Interviewer: What is the target, and where does the binder sit?

Designer: It is a SnoaL-like domain-containing protein. The site is a pocket lined with aromatic and aliphatic side chains. A 93-residue minibinder reaches in with its C-terminal tail and rests its helices on the rim. All structures and binding changes here are computed, with no measurement to confirm them.

Interviewer: The target sequence is MSPKEIIEQFVEAFNKADYNSLANLYATDAINHQVAEGPITGRENIRKMFKLAFETADMICIVENIFEDNEWGILEWKDPLGLRGCGLFHIKRGKIAFQRGYWDKLSFLRLHNLPLPTK

The starting binder is SSDDDPEFFKELQEKLREAMPYLPSLLHQALIQAAIEAFDNPEVRKALLKEMPGIYGITLEDLKNPEILEEVLRAVAKVKRALGLPLPKVTQI

Predicted structure:
């Protein structure tokens, strides 16, 4: 399956809060690196993270763009509040081997009416 | 008193809101929403205390520790599910 097809399956499972199908898209030793939070290594740890996240937050991915180049895919997404992000996915042997997620903290603070940094 | 302390949750909410620019995880937003609900609702406070008897001892510094954050988030999740409370809209990919 192409990186784009894998990302499409990721988005479908994500929007169903289907953390088991999501986890099964990852290689056994995959890394999910949300830049602001640090890396999570291993399919089972990633499964646990998704389970906790879906239980505590209403997570919805609205696809803006999906790009691919060889083994890499890029998902530009937004959420229902208008927060935008970009996820990089490295696909090996039909599985996500590495993921890095970028999202803008300043935009998050504004969208949630939270204090901005004072400096 | 560990029996019922709505002001604890008001203060925790305020501390979390002021700290959010400097916290690494967006899941702290789930804690802000839970603190608002707990301040407003004695049934939420009761359920949280039952699920996590040490909750009134939790500090902002504790919540920066990923293991403690996860434990508190699991307790929040169980209480929200039991009481039918809505989840905050927080996405990260």
């Amino acid at each position: 399956m192409s990186p784009k097809e894998i990302i499409e399956q990721f988005v479908e499972a994500f929007n169903k809060a289907d953390y088991n199908s999501l986890a099964n898209l990852y290689a056994t030793d995959a890394i999910n690196h949300q830049v602001a939070e640090g890396p999570i290594t291993g399919r089972e740890n990633i499964r646990k993270m998704f389970k906790l996240a879906f239980e505590t937050a209403d997570m919805i991915c609205i696809v803006e763009n999906i790009f691919e180049d060889n083994e890499w895919g890029i998902l530009e997404w937004k959420d229902p509040l208008g927060l935008r992000g970009c996820g990089l996915f490295h696909i090996k042997r039909g599985k996500i081997a590495f993921q890095r997620g970028y999202w803008d903290k300043l935009s998050f603070l504004r969208l949630h009416n939270l204090p901005l940094p004072t400096k | 008193s560990s029996d019922d302390d709505p002001e604890f949750f008001k203060e925790l909410q305020e501390k979390l809101r002021e700290a959010m620019p400097y916290l690494p995880s967006l899941l702290h937003q789930a804690l802000i929403q839970a603190a608002i609900e707990a301040f407003d609702n004695p049934e939420v406070r009761k359920a949280l205390l039952k699920e996590m008897p040490g909750i009134y001892g939790i500090t902002l510094e504790d919540l920066k520790n990923p293991e403690i954050l996860e434990e508190v988030l699991r307790a929040v999740a169980k209480v929200k599910r039991a009481l039918g409370l809505p989840l905050p809209k927080v996405t990260q990919i």

Is M20Y+L87F+I93V worth making?

Designer: Probably not; binding is predicted to fall. Binder I93 reaches target F10, F14, C61, L75 and W77. The shorter valine loses C61 and L75, perhaps underfilling the pocket, though its backbone gains hydrogen bonds. Binder Y20 shifts from target L109 to P117, while F87 keeps leucine's partners.

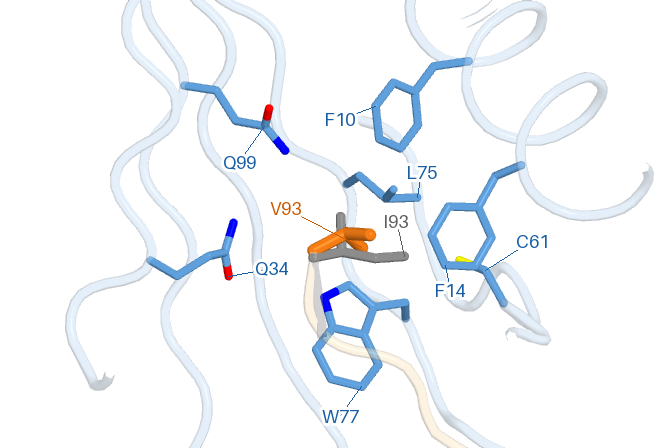
Binder I93V near target F10, F14 and W77, with the old side chain gray, the new one orange and target residues blue. Only one of the repeated predictions is pictured each time, with dashes for its possible hydrogen bonds; some don't hold up in repeat predictions, and the text doesn't count them.

Interviewer: How does S25T+T91L+Q92V alter recognition of the target?

Designer: Predicted recognition worsens. Binder T91 hydrogen-bonds to the backbone of target I60, which leucine's side chain cannot do. That loss may outweigh the new packing of binder T25 and V92 against target F108.

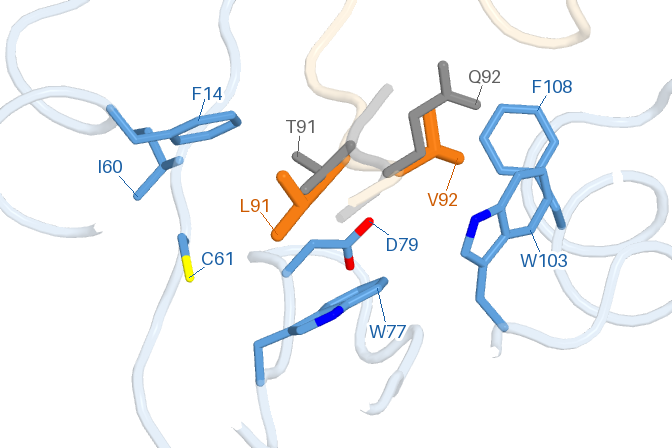
Binder T91L+Q92V near target I60, W77, W103 and F108.

Interviewer: Weaker or stronger with P21M+Q29H+L73Y?

Designer: Weaker, by prediction. Binder H29 keeps glutamine's hydrogen bond to target H112 and adds contact with F108 and L114. Binder M21 and Y73 retain the old partners, so the contacts don't explain the decline.

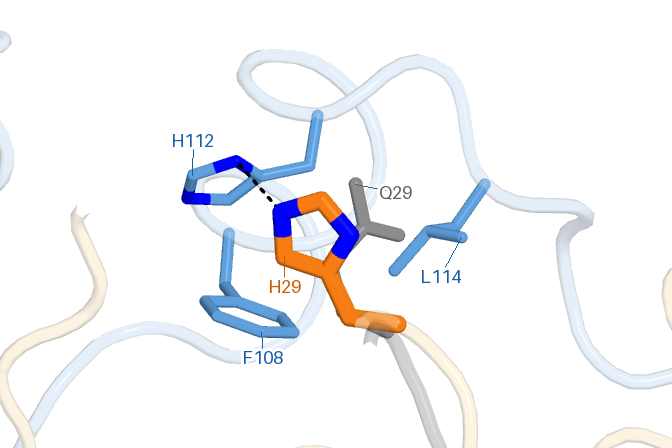
Binder Q29H beside target F108, H112 and L114.

Interviewer: Does K15M+A30Y+K89I outperform the incumbent, still our starting design?

Designer: Yes, it is predicted to, and it becomes the incumbent. Binder I89 gives up lysine's salt bridge to target D58 and lies against P80 as well as L81, a patch that plausibly suits a nonpolar side chain. Binder A30 only grazed target T56, whereas Y30 meets F108 and hydrogen-bonds to H112. Binder position 15 has no lasting contact either way. No swap can be credited alone.

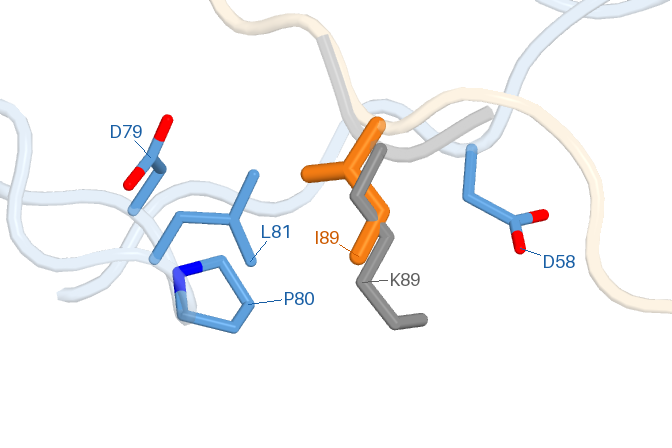
Binder K89I beside target D58, P80 and L81.

Interviewer: Would L31H+R74N+R81K be worth adding?

Designer: Probably not; a large fall in binding is predicted. Binder R74 forms a salt bridge with target E55, which the short, neutral asparagine hardly reaches. Binder K81 keeps arginine's bond to the target backbone at E55 but loses the one at F54. A new hydrogen bond from binder H31 to target T56 apparently cannot compensate.

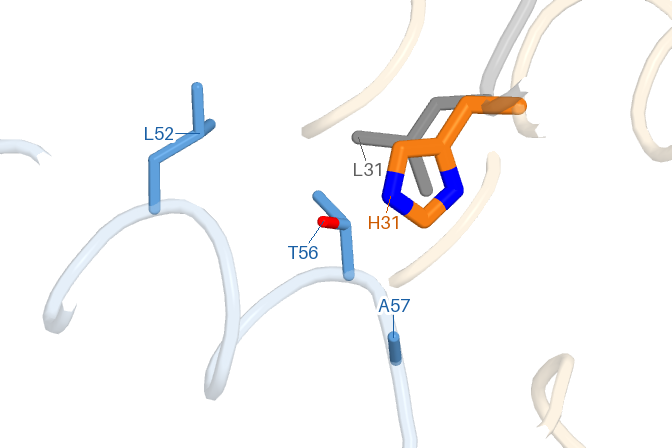
Binder L31H near target L52, T56 and A57.

Interviewer: What does L31R+R74F+L87F do to recognition?

Designer: It worsens sharply in the prediction. Binder F74 touches target E55 but cannot pair with its charge, and binder R31 brings a charge where leucine lay against target T56. Either could hurt, even though binder F87 extends its packing from target A57 to T56.

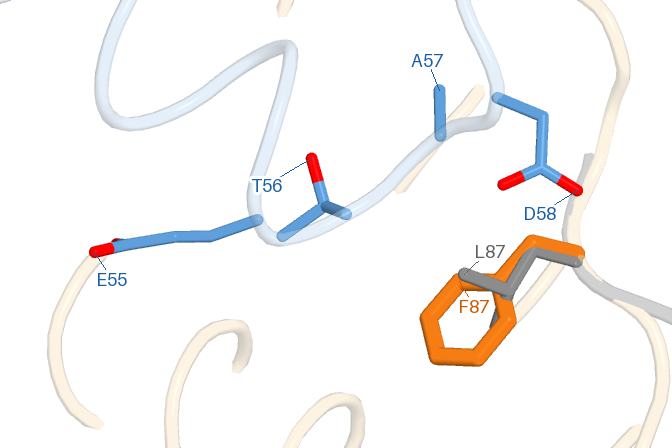
Binder L87F beside target T56 and A57.

Interviewer: Is the binder weaker or stronger with L26Q+E70Q+A77E?

Designer: Much weaker, as modelled. Binder Q26 hydrogen-bonds to target K105 but gives up leucine's packing on W103 and F108, rings that probably prefer a nonpolar neighbour. Binder Q70 and E77 still touch target L52 and T56, respectively.

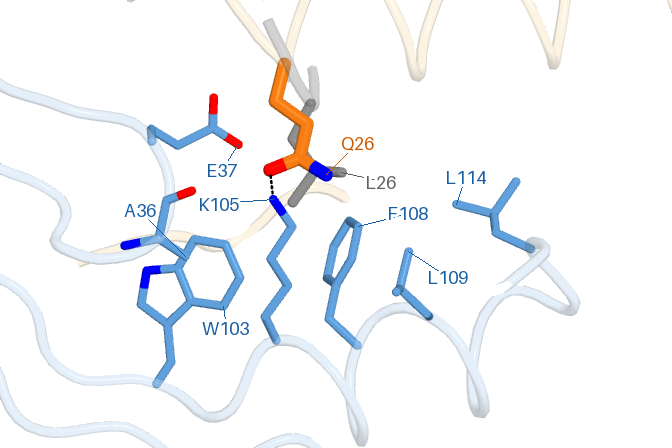
Binder L26Q near target E37, W103, K105 and F108.

Interviewer: Does the H28F+R74M+V90A design beat the incumbent?

Designer: No, it is expected to underperform. Binder M74 spreads over target L52, E55 and T56 but forfeits the salt bridge. Binder A90 keeps the backbone bond to target D58 yet seems too short to reach F108 as valine did. Binder F28 meets target L52, just as histidine did.

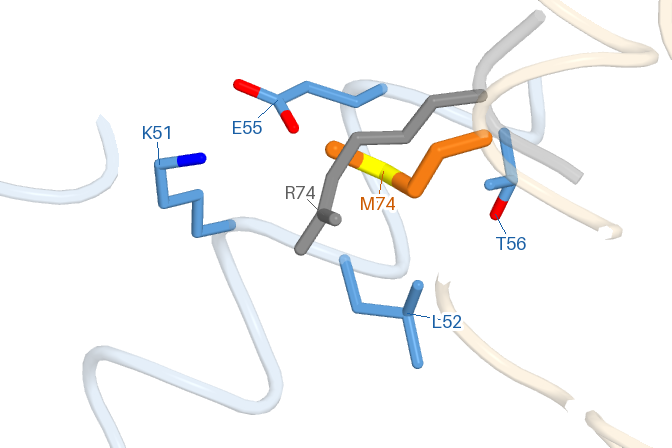
Binder R74M near target L52, E55 and T56.

Interviewer: I'm thinking about L27I+L31I+L73H. Worth it?

Designer: Probably not; binding is predicted to drop steeply. Binder I27 loses the backbone hydrogen bond to target E37, and binder I31 scarcely reaches target T56, although binder H73 now rests there. Isoleucine branches closer to the backbone than leucine, which may fit this helix poorly.

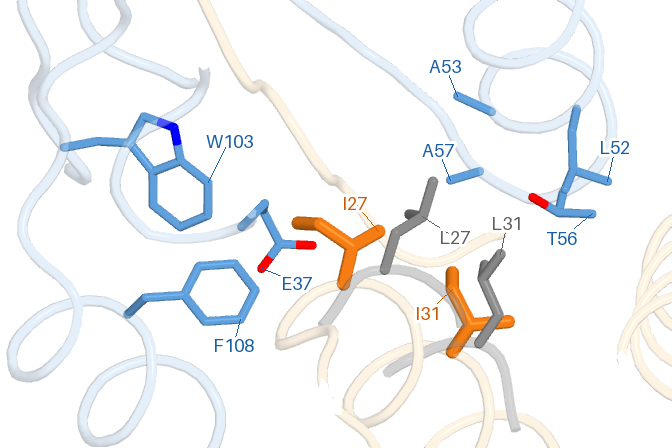
Binder L27I+L31I near target E37, A53 and T56.

Interviewer: How does Y30A+I58V+D62S change recognition?

Designer: Predicted recognition improves, and this design becomes the incumbent. Back to alanine, binder position 30 loses its hydrogen bond to target H112 but still touches F108 and H112, so tyrosine appears dispensable. Binder positions 58 and 62 make no stable target contact before or after. Elsewhere, binder M20 and Q29 gain target L114, and binder L27 gains target A53. The helices may settle better, but the cause isn't isolated.

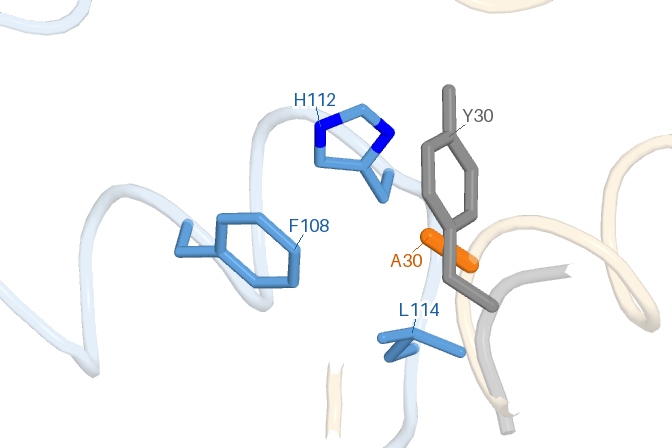
Binder Y30A beside target F108, H112 and L114.

Interviewer: Weaker or stronger with Q29W+E70M+V90Y?

Designer: Weaker is the prediction. Binder W29 adds target L109, binder M70 stays on target L52, and binder Y90 trades packing on target A57 for a hydrogen bond to E37. The added bulk may disturb neighbours, since binder L26, L31 and R81 all lose contacts.

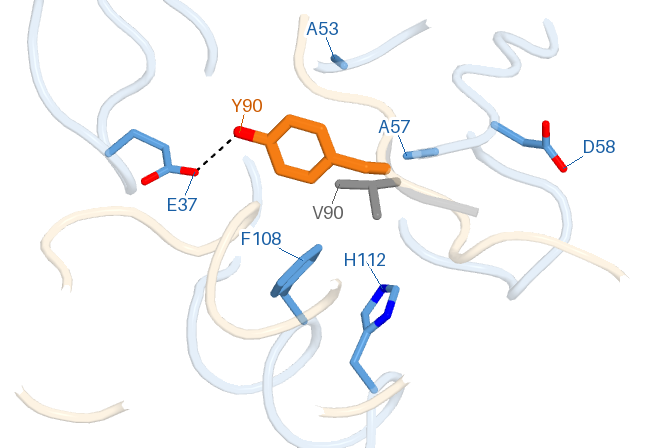
Binder V90Y near target E37, A57, D58 and F108.

Interviewer: Does A77P+V90I+I93V bind better than the incumbent?

Designer: No, it is computed to bind less well. Shortening binder I93 loses target C61, L75 and F89, again suggesting an underfilled pocket. Binder I90 and P77 keep the old partners, though proline may strain its helix.

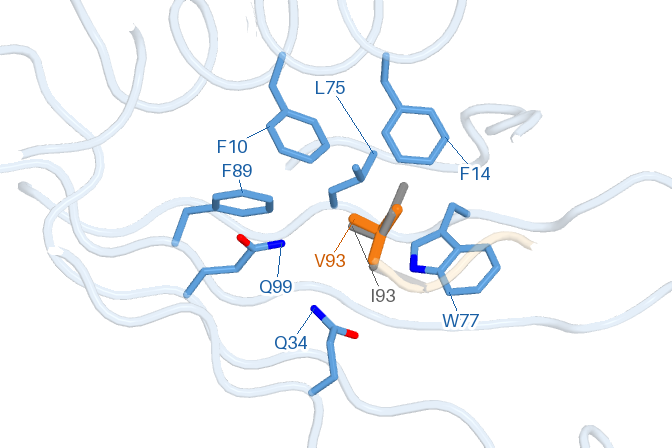
Binder I93V near target F10, L75, W77 and F89.

Interviewer: Is L27V+L31F+T91I worth a try?

Designer: Probably not; predicted binding falls a long way. Like leucine earlier, isoleucine at binder position 91 lacks the hydroxyl that bonds to the backbone of target I60. Binder V27 loses its hold on target E37 and A53, although binder F31 picks up A53.

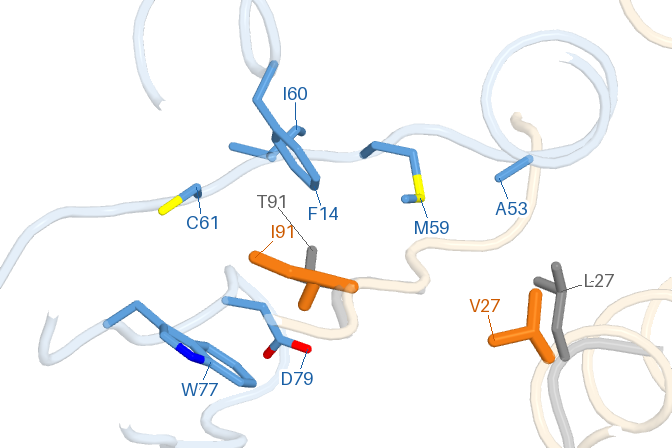
Binder T91I+L27V near target A53, I60 and W77.

Interviewer: How is recognition affected by L31H+R74I+I89T?

Designer: It is predicted to worsen greatly. Binder I74 cannot form the salt bridge to target E55, and the smaller binder T89 loses target I60. The backbone bond from binder V90 to target D58 also goes, suggesting a looser tail. Binder H31 again adds a hydrogen bond to target T56.

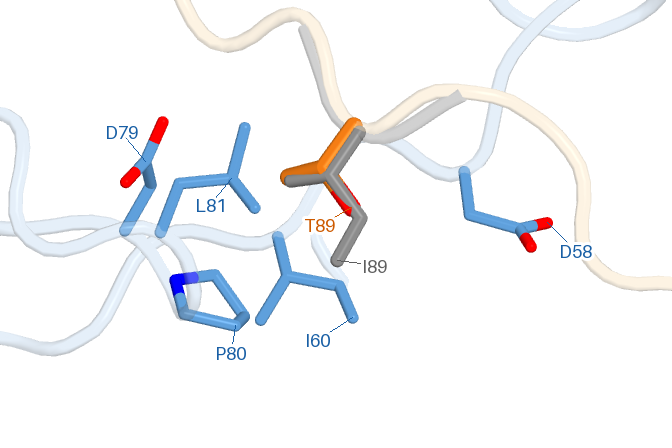
Binder I89T near target I60, D79, P80 and L81.

Interviewer: Does Q29K+Q33W+I93Y make binding weaker or stronger?

Designer: Weaker, as computed. Binder Y93 keeps target F10 and F14 and reaches F50, but leaves C61, L75, W77 and F89 and loses the backbone bond to Q34. Its ring may be too large for isoleucine's niche. Binder K29 stays on target L114, and binder W33 adds a bond to the backbone of target N113.

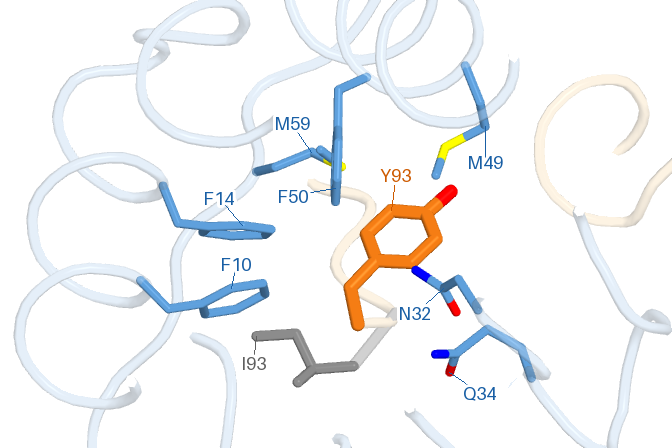
Binder I93Y near target F10, F14, Q34 and F50.

Interviewer: Does L26S+Q29L+E70W outperform the incumbent?

Designer: No, it is predicted to fall short. Binder S26 adds a side-chain hydrogen bond to target E37 but sheds leucine's packing on A36, E37, W103 and K105, probably a poor exchange. Binder L29 keeps target L114, while binder W70 adds target T56.

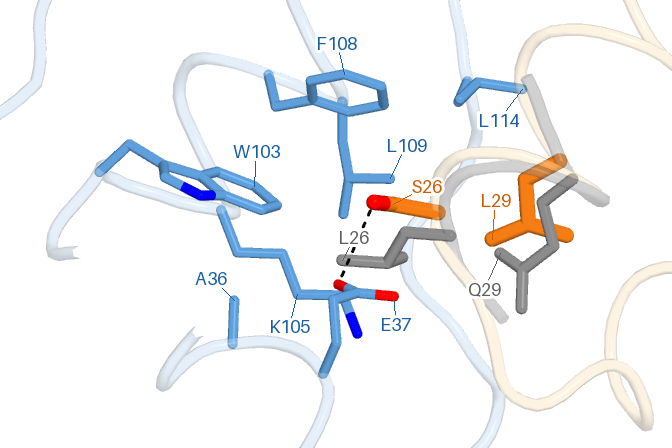
Binder L26S+Q29L near target E37, W103, F108 and L114.

Interviewer: What about L26W+L87Q+I89R? Is it worthwhile?

Designer: Probably not; a large loss of binding is expected. Binder W26 gains target L109 but loses W103. Binder R89 keeps target P80 and L81 while losing I60, D79 and the backbone bond to H112, so a long, charged side chain may fit badly. Binder Q87 adds contact with target D58.

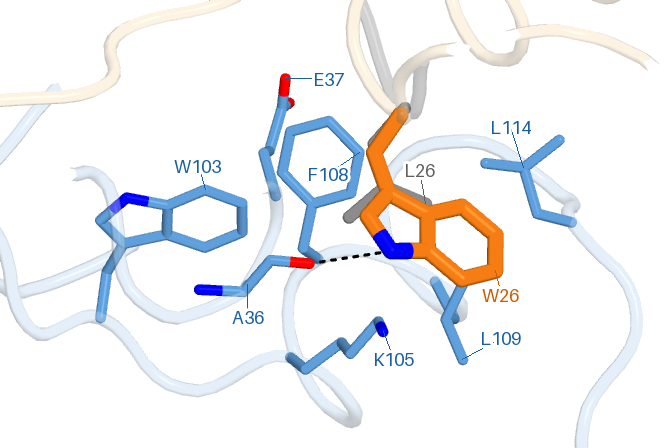
Binder L26W near target A36, W103 and L109.

Interviewer: How does the binder recognise the target with M20Y+E37Y+I93T?

Designer: Less well, by prediction. Binder T93 hydrogen-bonds to target Q99 but loses F14, C61, L75 and F89, apparently too small and polar for this pocket. Binder Y37 replaces a hydrogen bond to target N113 with packing, and binder Y20 stays against target L114.

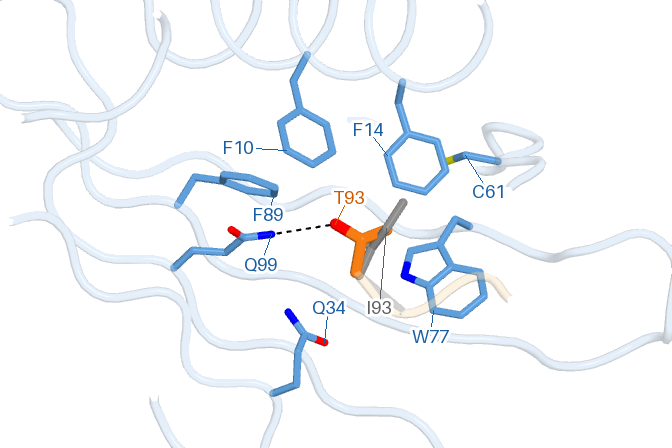
Binder I93T near target F10, F14, W77 and Q99.

Interviewer: Which design is best overall?

Designer: The incumbent carrying K15M+I58V+D62S+K89I, which is predicted to bind far better than the start. Its sequence is SSDDDPEFFKELQEMLREAMPYLPSLLHQALIQAAIEAFDNPEVRKALLKEMPGIYGVTLESLKNPEILEEVLRAVAKVKRALGLPLPIVTQI

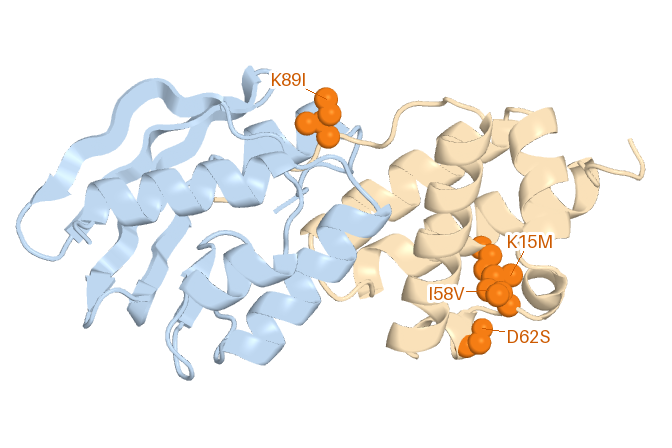
The final complex, with the target pale blue, the binder pale orange and side chains that differ from the start as orange spheres.

Interviewer: So what does this target want from a binder?

Designer: The swaps come in groups, so each preference is an inference. In the binder's tail, the predictions favor isoleucine at 93 to fill the aromatic pocket, threonine at 91 to bond to the backbone of target I60, and isoleucine at 89 against target P80 and L81. Binder V90 pairs its backbone with target D58.

On the rim, they favor binder leucines at 26, against target W103 and F108, and at 27 and 31, beside target A53 and T56. They also favor binder arginines at 74, for the salt bridge to target E55, and at 81, for the neighbouring target backbone.

They disfavor shrinking or enlarging binder I93, removing the T91 hydroxyl or the R74 charge, and replacing those leucines with polar, bulkier or differently branched residues. An extra hydrogen bond or a larger ring seldom appears to repay the loss of an existing close fit.